An arginine on a strand of the target, sharing its site with several acidic residues, lay against a tyrosine and an aspartate of the nanobody. The target was a PadR N-terminal domain-containing transcription regulator from Bacillota.

Target sequence: MPKKQLDTLTEPMYYTLIALMTPKCGIEITEFVRDLTQGRVRLVPGTLYAILSKFESEALIDEVMLEGRKRIYQITEKGKVMLMEEHQRLETMLKEGEIGLKMQKGDSL

Starting nanobody (VHH), numbered sequentially rather than by an antibody scheme: QLQLVESGGGLVQAGGSMRLSCAASRNIDKYPVGWHRQAPGKQRELVAKIFPRGTRYADSVKGRFTISRDNTKNTVYLQMNSLKVEDTAVYYCAADSFSRREYYWGQGTQVTVSS

Modelled complex:
Amino acid sequence: MPKKQLDTLTEPMYYTLIALMTPKCGIEITEFVRDLTQGRVRLVPGTLYAILSKFESEALIDEVMLEGRKRIYQITEKGKVMLMEEHQRLETMLKEGEIGLKMQKGDSL
Amino acid sequence: QLQLVESGGGLVQAGGSMRLSCAASRNIDKYPVGWHRQAPGKQRELVAKIFPRGTRYADSVKGRFTISRDNTKNTVYLQMNSLKVEDTAVYYCAADSFSRREYYWGQGTQVTVSS
């Protein structure tokens, strides 16, 4: 039985880590994710703050600078590893899902 | 209101050690607490942060600085060893209250490292 822990990412968590491949403050993360996903994923402030707090405590991101009141975050090496593993997991699921979705068409490829 | 008072700053020669203290006006055991520093002409940066489970350090201080807390005294410490001239800054204690989204700040303490 698998234990619940940060070994997979919710969609908002996934895109927050992607945004933090370069240093960003909260509003820049929100704008980046909105632009990248064409508005499909929207990070409201309360949700974003909870994600950032969780990621910082888990050593997935660090606060690297404070510009006025803006906390500037960046992904850590541990965070990059988690992001890459999640990306691979999603790619695998996509390929497996394609097989299942084609089964009723007689497609054996 | 939570109040934070830093102490322990002053003048020290390079290679020396110094311990900063951050005394809180009430219990802070559940708060992440950090030390930030600001050198003249530079932006304020996180130096070290202590969570209920774990610590984080800026790369520039890893192996030289240690953050700790004494829950019985509502106090957080920053032990600074092998000090460099580049460590010269005003050091601020900050308590991270997620309900406010902003840090509670102390007034700062000057650390000056001479060659």

That arginine, R71, met CDR3, while CDR2 faced the target's E56, S57, A59 and D62, and the framework reached its E63 and L66. Structures and outcomes alike were computed rather than measured, each effect coming from a comparison of modelled interfaces. Every candidate was judged against its parent, the best design up to that point, and all swaps were in the nanobody.

The first candidate carried R53->K in CDR2, where the arginine had no consistent contact with the target. The swap was a predicted gain and was carried forward. The lysine only grazed target S57, too little to explain the result.

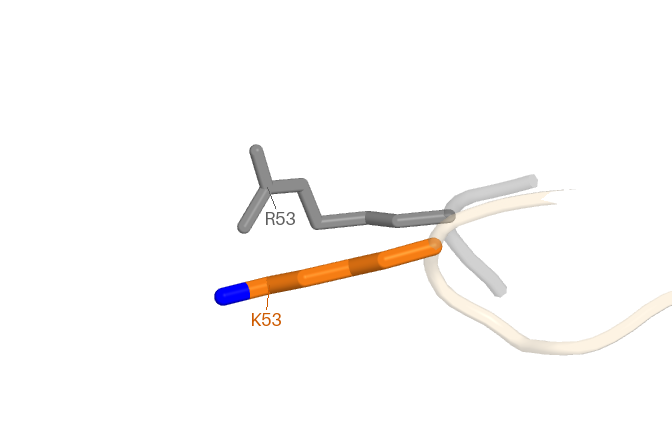
R53->K, with the old side chain gray and the new one orange; target residues, blue in other close-ups, were too distant to draw. Here and below, any dashes link polar atoms that lie close in one sampled model; the text counts only contacts that most of the models share.

R56->K changed a CDR2 arginine that rested on target A59 and formed a salt bridge with target D62. This candidate was predicted to bind much more weakly and could not be placed reliably. Positive charge alone seemed insufficient, perhaps because lysine lacks the reach and forked hydrogen bonding of arginine.

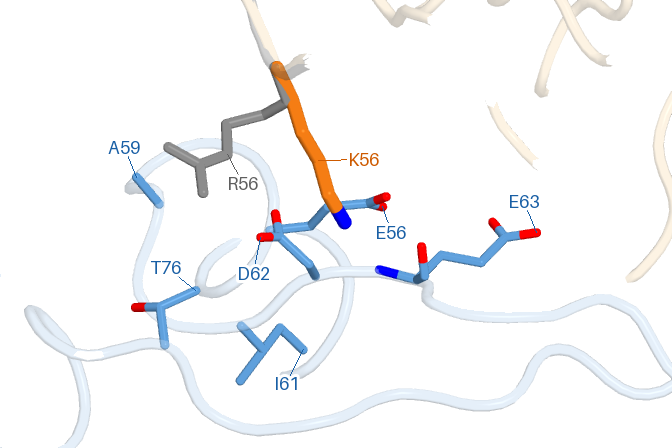
R56->K laid onto the parent's pose, with target E56, A59 and D62.

R56->Y put an aromatic ring in place of the same partner of target A59 and D62. It was a predicted loss, though a smaller one, and the binding geometry was uncertain. Tyrosine cannot form the salt bridge, but its flat ring may have replaced some of the arginine's packing.

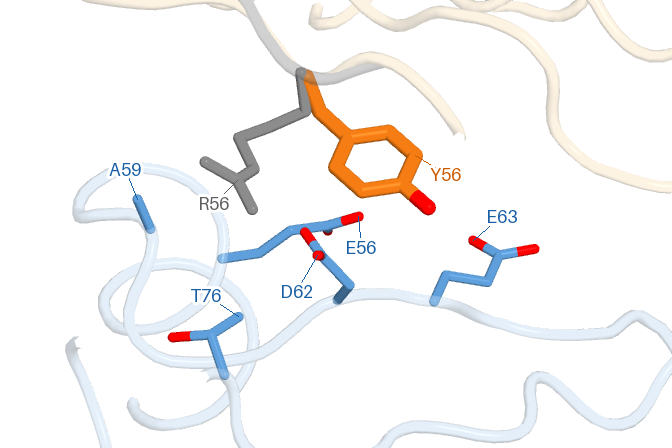
R56->Y laid onto the parent's pose, with target A59 and D62.

In CDR3, Y103->H replaced the tyrosine that hydrogen-bonded to target E63 and lay against both E63 and R71. The swap was expected to hurt badly. No dependable pose emerged; the shorter histidine probably could not reach as far as the tyrosine hydroxyl.

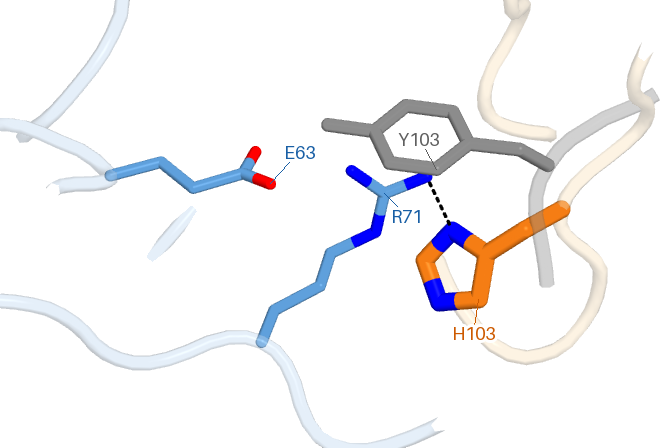
Y103->H beside target E63 and R71.

Y103->A cut that side chain, with its contacts to target E63 and R71, back to a methyl group. A large predicted loss followed, leaving the docking unsettled. Alanine presumably supplied neither the packing surface nor the hydrogen bond.

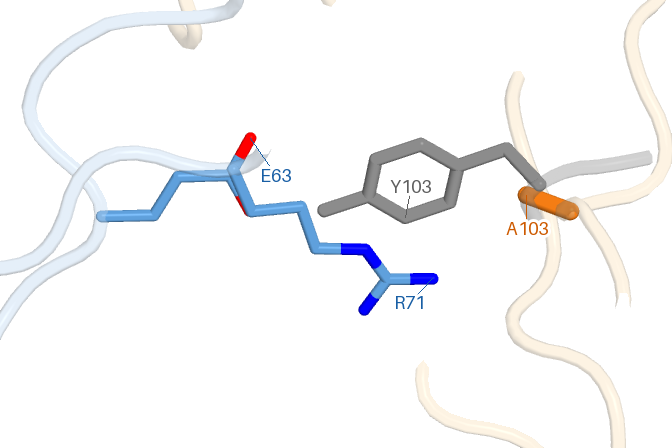
Y103->A laid onto the parent's pose, with target E63 and R71.

F51->A + Y103->M exchanged two rings, one lying on target E56 and S57 and the other on E63 and R71. Predicted binding was far weaker, with no trustworthy arrangement of the chains. Lost aromatic packing was a plausible cause, though neither swap's share could be separated.

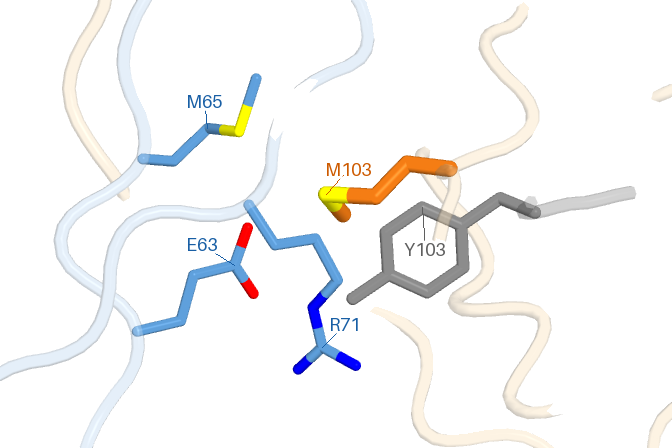
Y103->M with target E63, M65 and R71.

F98->R altered a CDR3 phenylalanine that had no regular partner on the target. The candidate was predicted to bind much more tightly and became the parent. The arginine lay against Y49 and S53 on a target helix, suggesting that its long, polar side chain engaged a surface the phenyl ring had left unused.

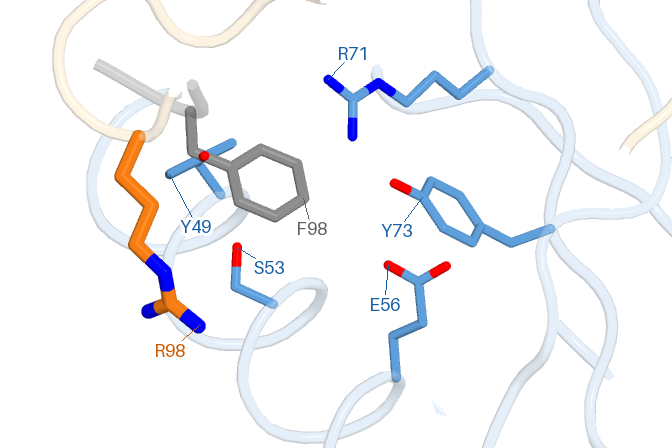
F98->R with target Y49, S53, E56 and R71.

R56->Y + Y103->W replaced the arginine at target A59 and D62 and enlarged the ring at target E63 and R71. The pair was expected to hurt greatly, and its placement was doubtful. R56->Y had already been unfavorable alone, so the cost of tryptophan, if any, remained unknown.

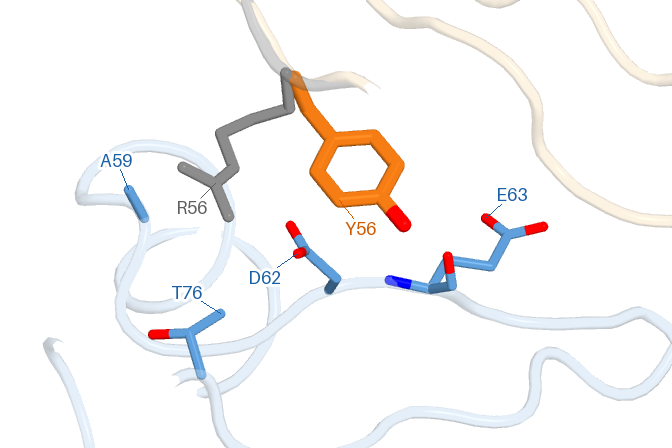
R56->Y laid onto the parent's pose, with target A59, D62 and E63.

R101->Y changed a CDR3 arginine that touched target P45 in the starting design but rested on target Y49 in the parent. The result was a large predicted loss. The tyrosine kept the Y49 contact and made a backbone hydrogen bond to target R71, but the nanobody shifted. Its R56 gained hydrogen bonds to the target backbone at E56 and I61, and its E102 settled against target R69. Meanwhile, framework H36 lost its hydrogen bond to target E63, and framework R44 lost both packing and a backbone hydrogen bond with target L66. Those framework contacts may have been worth more than the new ones.

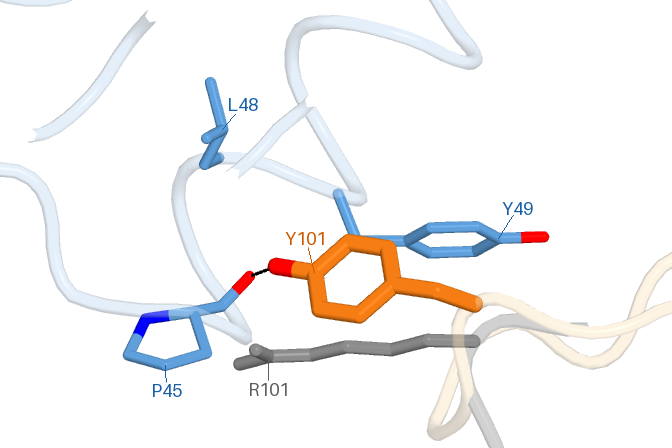
R101->Y, with the parent laid onto the new pose, beside target P45, L48 and Y49.

F51->R + R56->Y swapped the CDR2 ring on target E56 and S57 along with the arginine at target A59 and D62. Much weaker binding was predicted, without a reliable pose. An arginine near target E56 might have offered a salt bridge, but apparently did not offset what the pair removed.

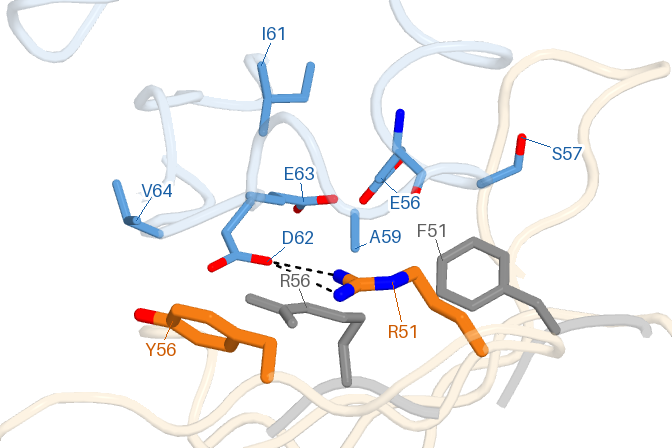
F51->R + R56->Y with target E56, S57, A59 and D62.

S97->F enlarged a CDR3 serine that just brushed target Y49. This was expected to hurt considerably. The phenylalanine found no lasting target contact. So small a change in contacts did not explain the loss, though the bulky ring may have disturbed the loop.

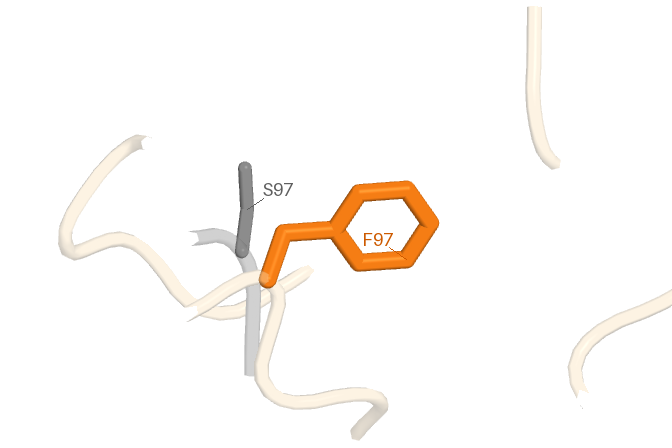
S97->F, with no target residue near enough to draw.

R98->K kept the charge of the arginine lying on target Y49 and S53. The predicted loss was large. Lysine held no steady contact, which suggested that this patch favored the flat guanidinium group over positive charge as such.

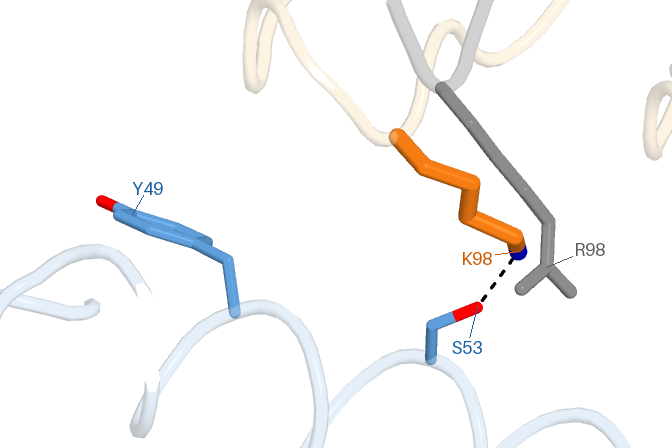
R98->K beside target Y49 and S53.

K49->D + Y103->L reversed the charge of a CDR2 lysine that packed and paired with target E56, near target R71, and replaced the tyrosine at target E63 and R71. The candidate was predicted to bind far more weakly, and its orientation was unclear. Aspartate could have repelled E56, while leucine lacked the ring and hydroxyl; either might have sufficed.

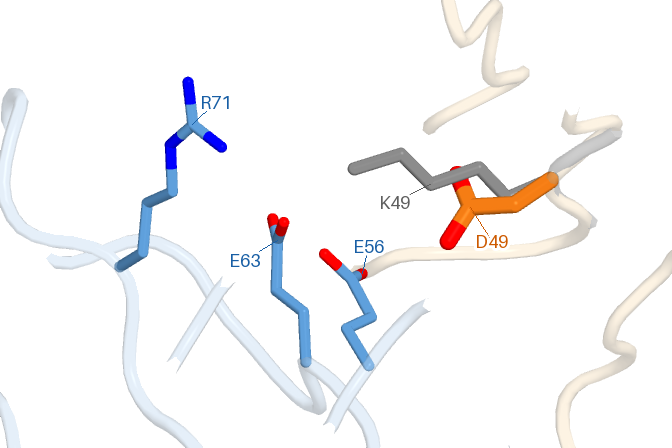
K49->D laid onto the parent's pose, with target E56, E63 and R71.

F51->L + R98->F made the side chain on target E56 and S57 aliphatic and returned the arginine on target Y49 and S53 to phenylalanine. Together they gave a large predicted loss and no convincing complex. The reversal at 98 could have accounted for this alone, leaving leucine's effect open.

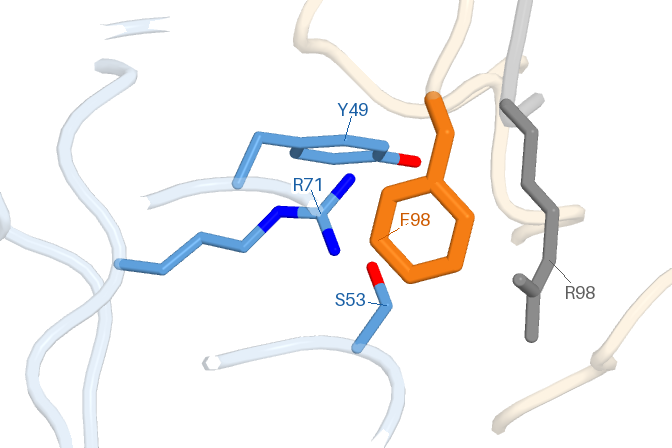
R98->F laid onto the parent's pose, with target Y49, S53 and R71.

R98->N + Y103->F shortened the residue on target Y49 and S53 and removed the hydroxyl from the ring at target E63 and R71. These swaps were expected to hurt severely. The pose was unresolved, but lost reach at 98 and a lost hydrogen bond at 103 were both plausible causes.

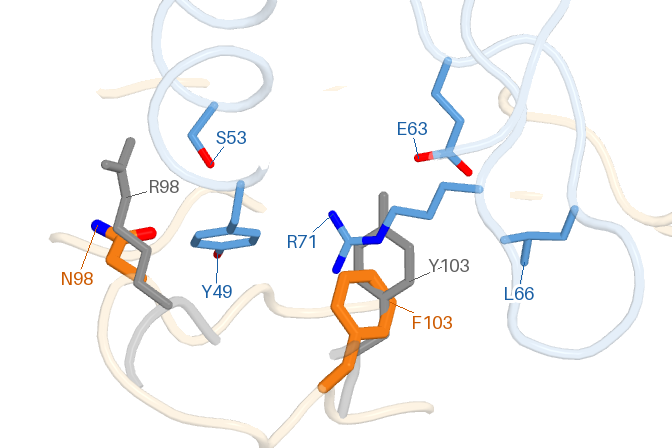
R98->N + Y103->F laid onto the parent's pose, with target Y49, S53, E63 and R71.

P52->D + T55->P removed one CDR2 proline and introduced another, at positions with no sustained target contact. The candidate was predicted to bind more tightly and became the parent. Neither new residue engaged the target, but nanobody K53 gained a salt bridge with target E58, and framework E45 came to rest on target M65. The pair may have acted indirectly by reshaping the loop, and neither swap could be credited alone.

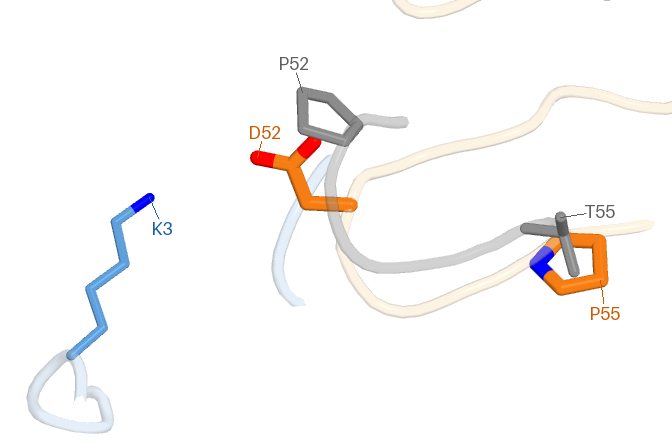
P52->D + T55->P with target K3.

D96->K reversed the charge of the CDR3 aspartate that formed a salt bridge with target R71 while sitting near the like-charged target E56. A large predicted loss resulted, with no well-defined pose. Trading attraction to R71 for repulsion probably outweighed any benefit near E56.

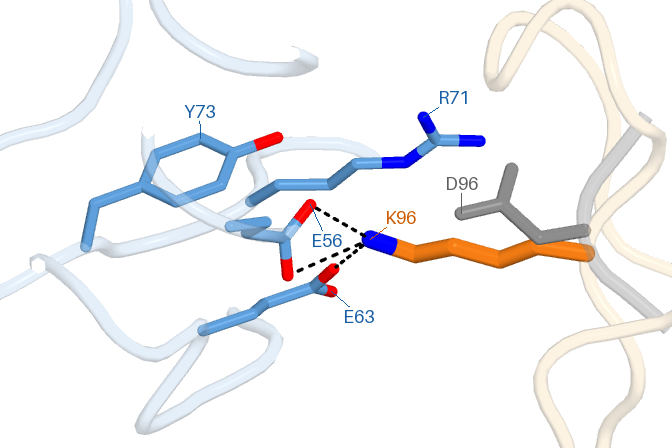
D96->K with target E56, E63, R71 and Y73.

R56->I + Y103->F put nonpolar side chains in place of the arginine paired with target D62 and the tyrosine bonded to target E63. Binding was expected to be much weaker, and the nanobody's position was uncertain. The likely cause was the removal of polar links to two target acids, in unknown proportions.

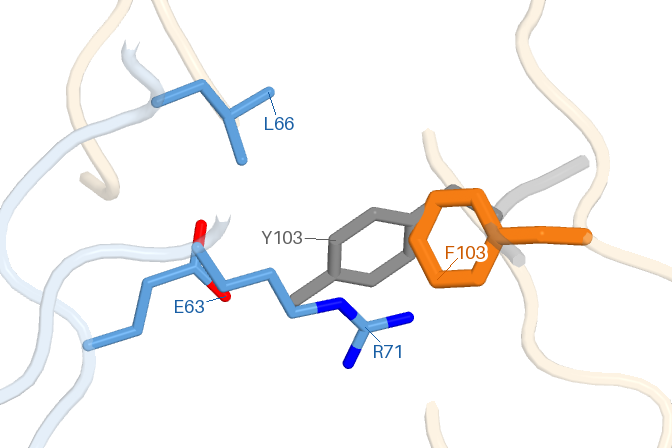
Y103->F laid onto the parent's pose, with target E63, L66 and R71.

The best design overall carried P52->D + R53->K + T55->P + F98->R. It was predicted to bind much more tightly than the start, and its interface was modelled with confidence.

Final sequence: QLQLVESGGGLVQAGGSMRLSCAASRNIDKYPVGWHRQAPGKQRELVAKIFDKGPRYADSVKGRFTISRDNTKNTVYLQMNSLKVEDTAVYYCAADSRSRREYYWGQGTQVTVSS

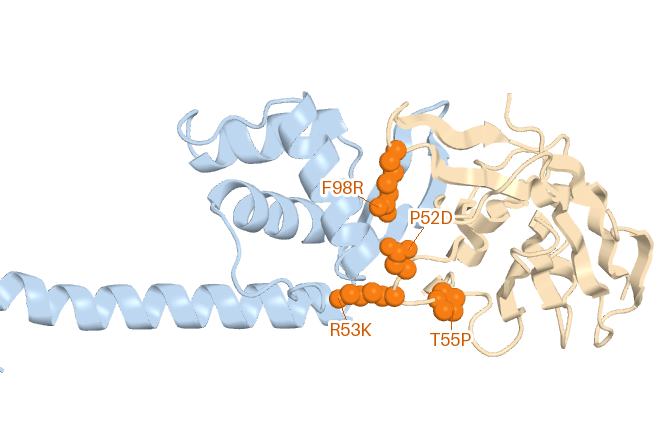
The final complex, with the target pale blue, the nanobody pale orange and side chains that differ from the start as orange spheres.

The predictions favored a binder that met the target's charges with side chains of particular shapes. Single swaps supported arginine at 56 for target D62, aspartate at 96 for target R71, and tyrosine at 103 for target E63 and R71. Arginine at 98 was preferred to both lysine and phenylalanine, although in the final model its contact was a backbone hydrogen bond to target Y49. In CDR2, lysine at 53 was favored, and it reached target E58 once D52 and P55 were present.

The rest of the modelled interface used nanobody K49 and F51 at target E56, nanobody E102 opposite target R69, and framework H36, Q43 to L46 and W105 along the target strand from E63 to E67. None of these was varied alone, so their requirements were less certain. The predictions disfavored lysine as a stand-in for arginine at 56 or 98, smaller residues at 103, a positive charge at 96, a bulky ring at 97, and tyrosine for arginine at 101, which came with a shifted pose and lost framework contacts.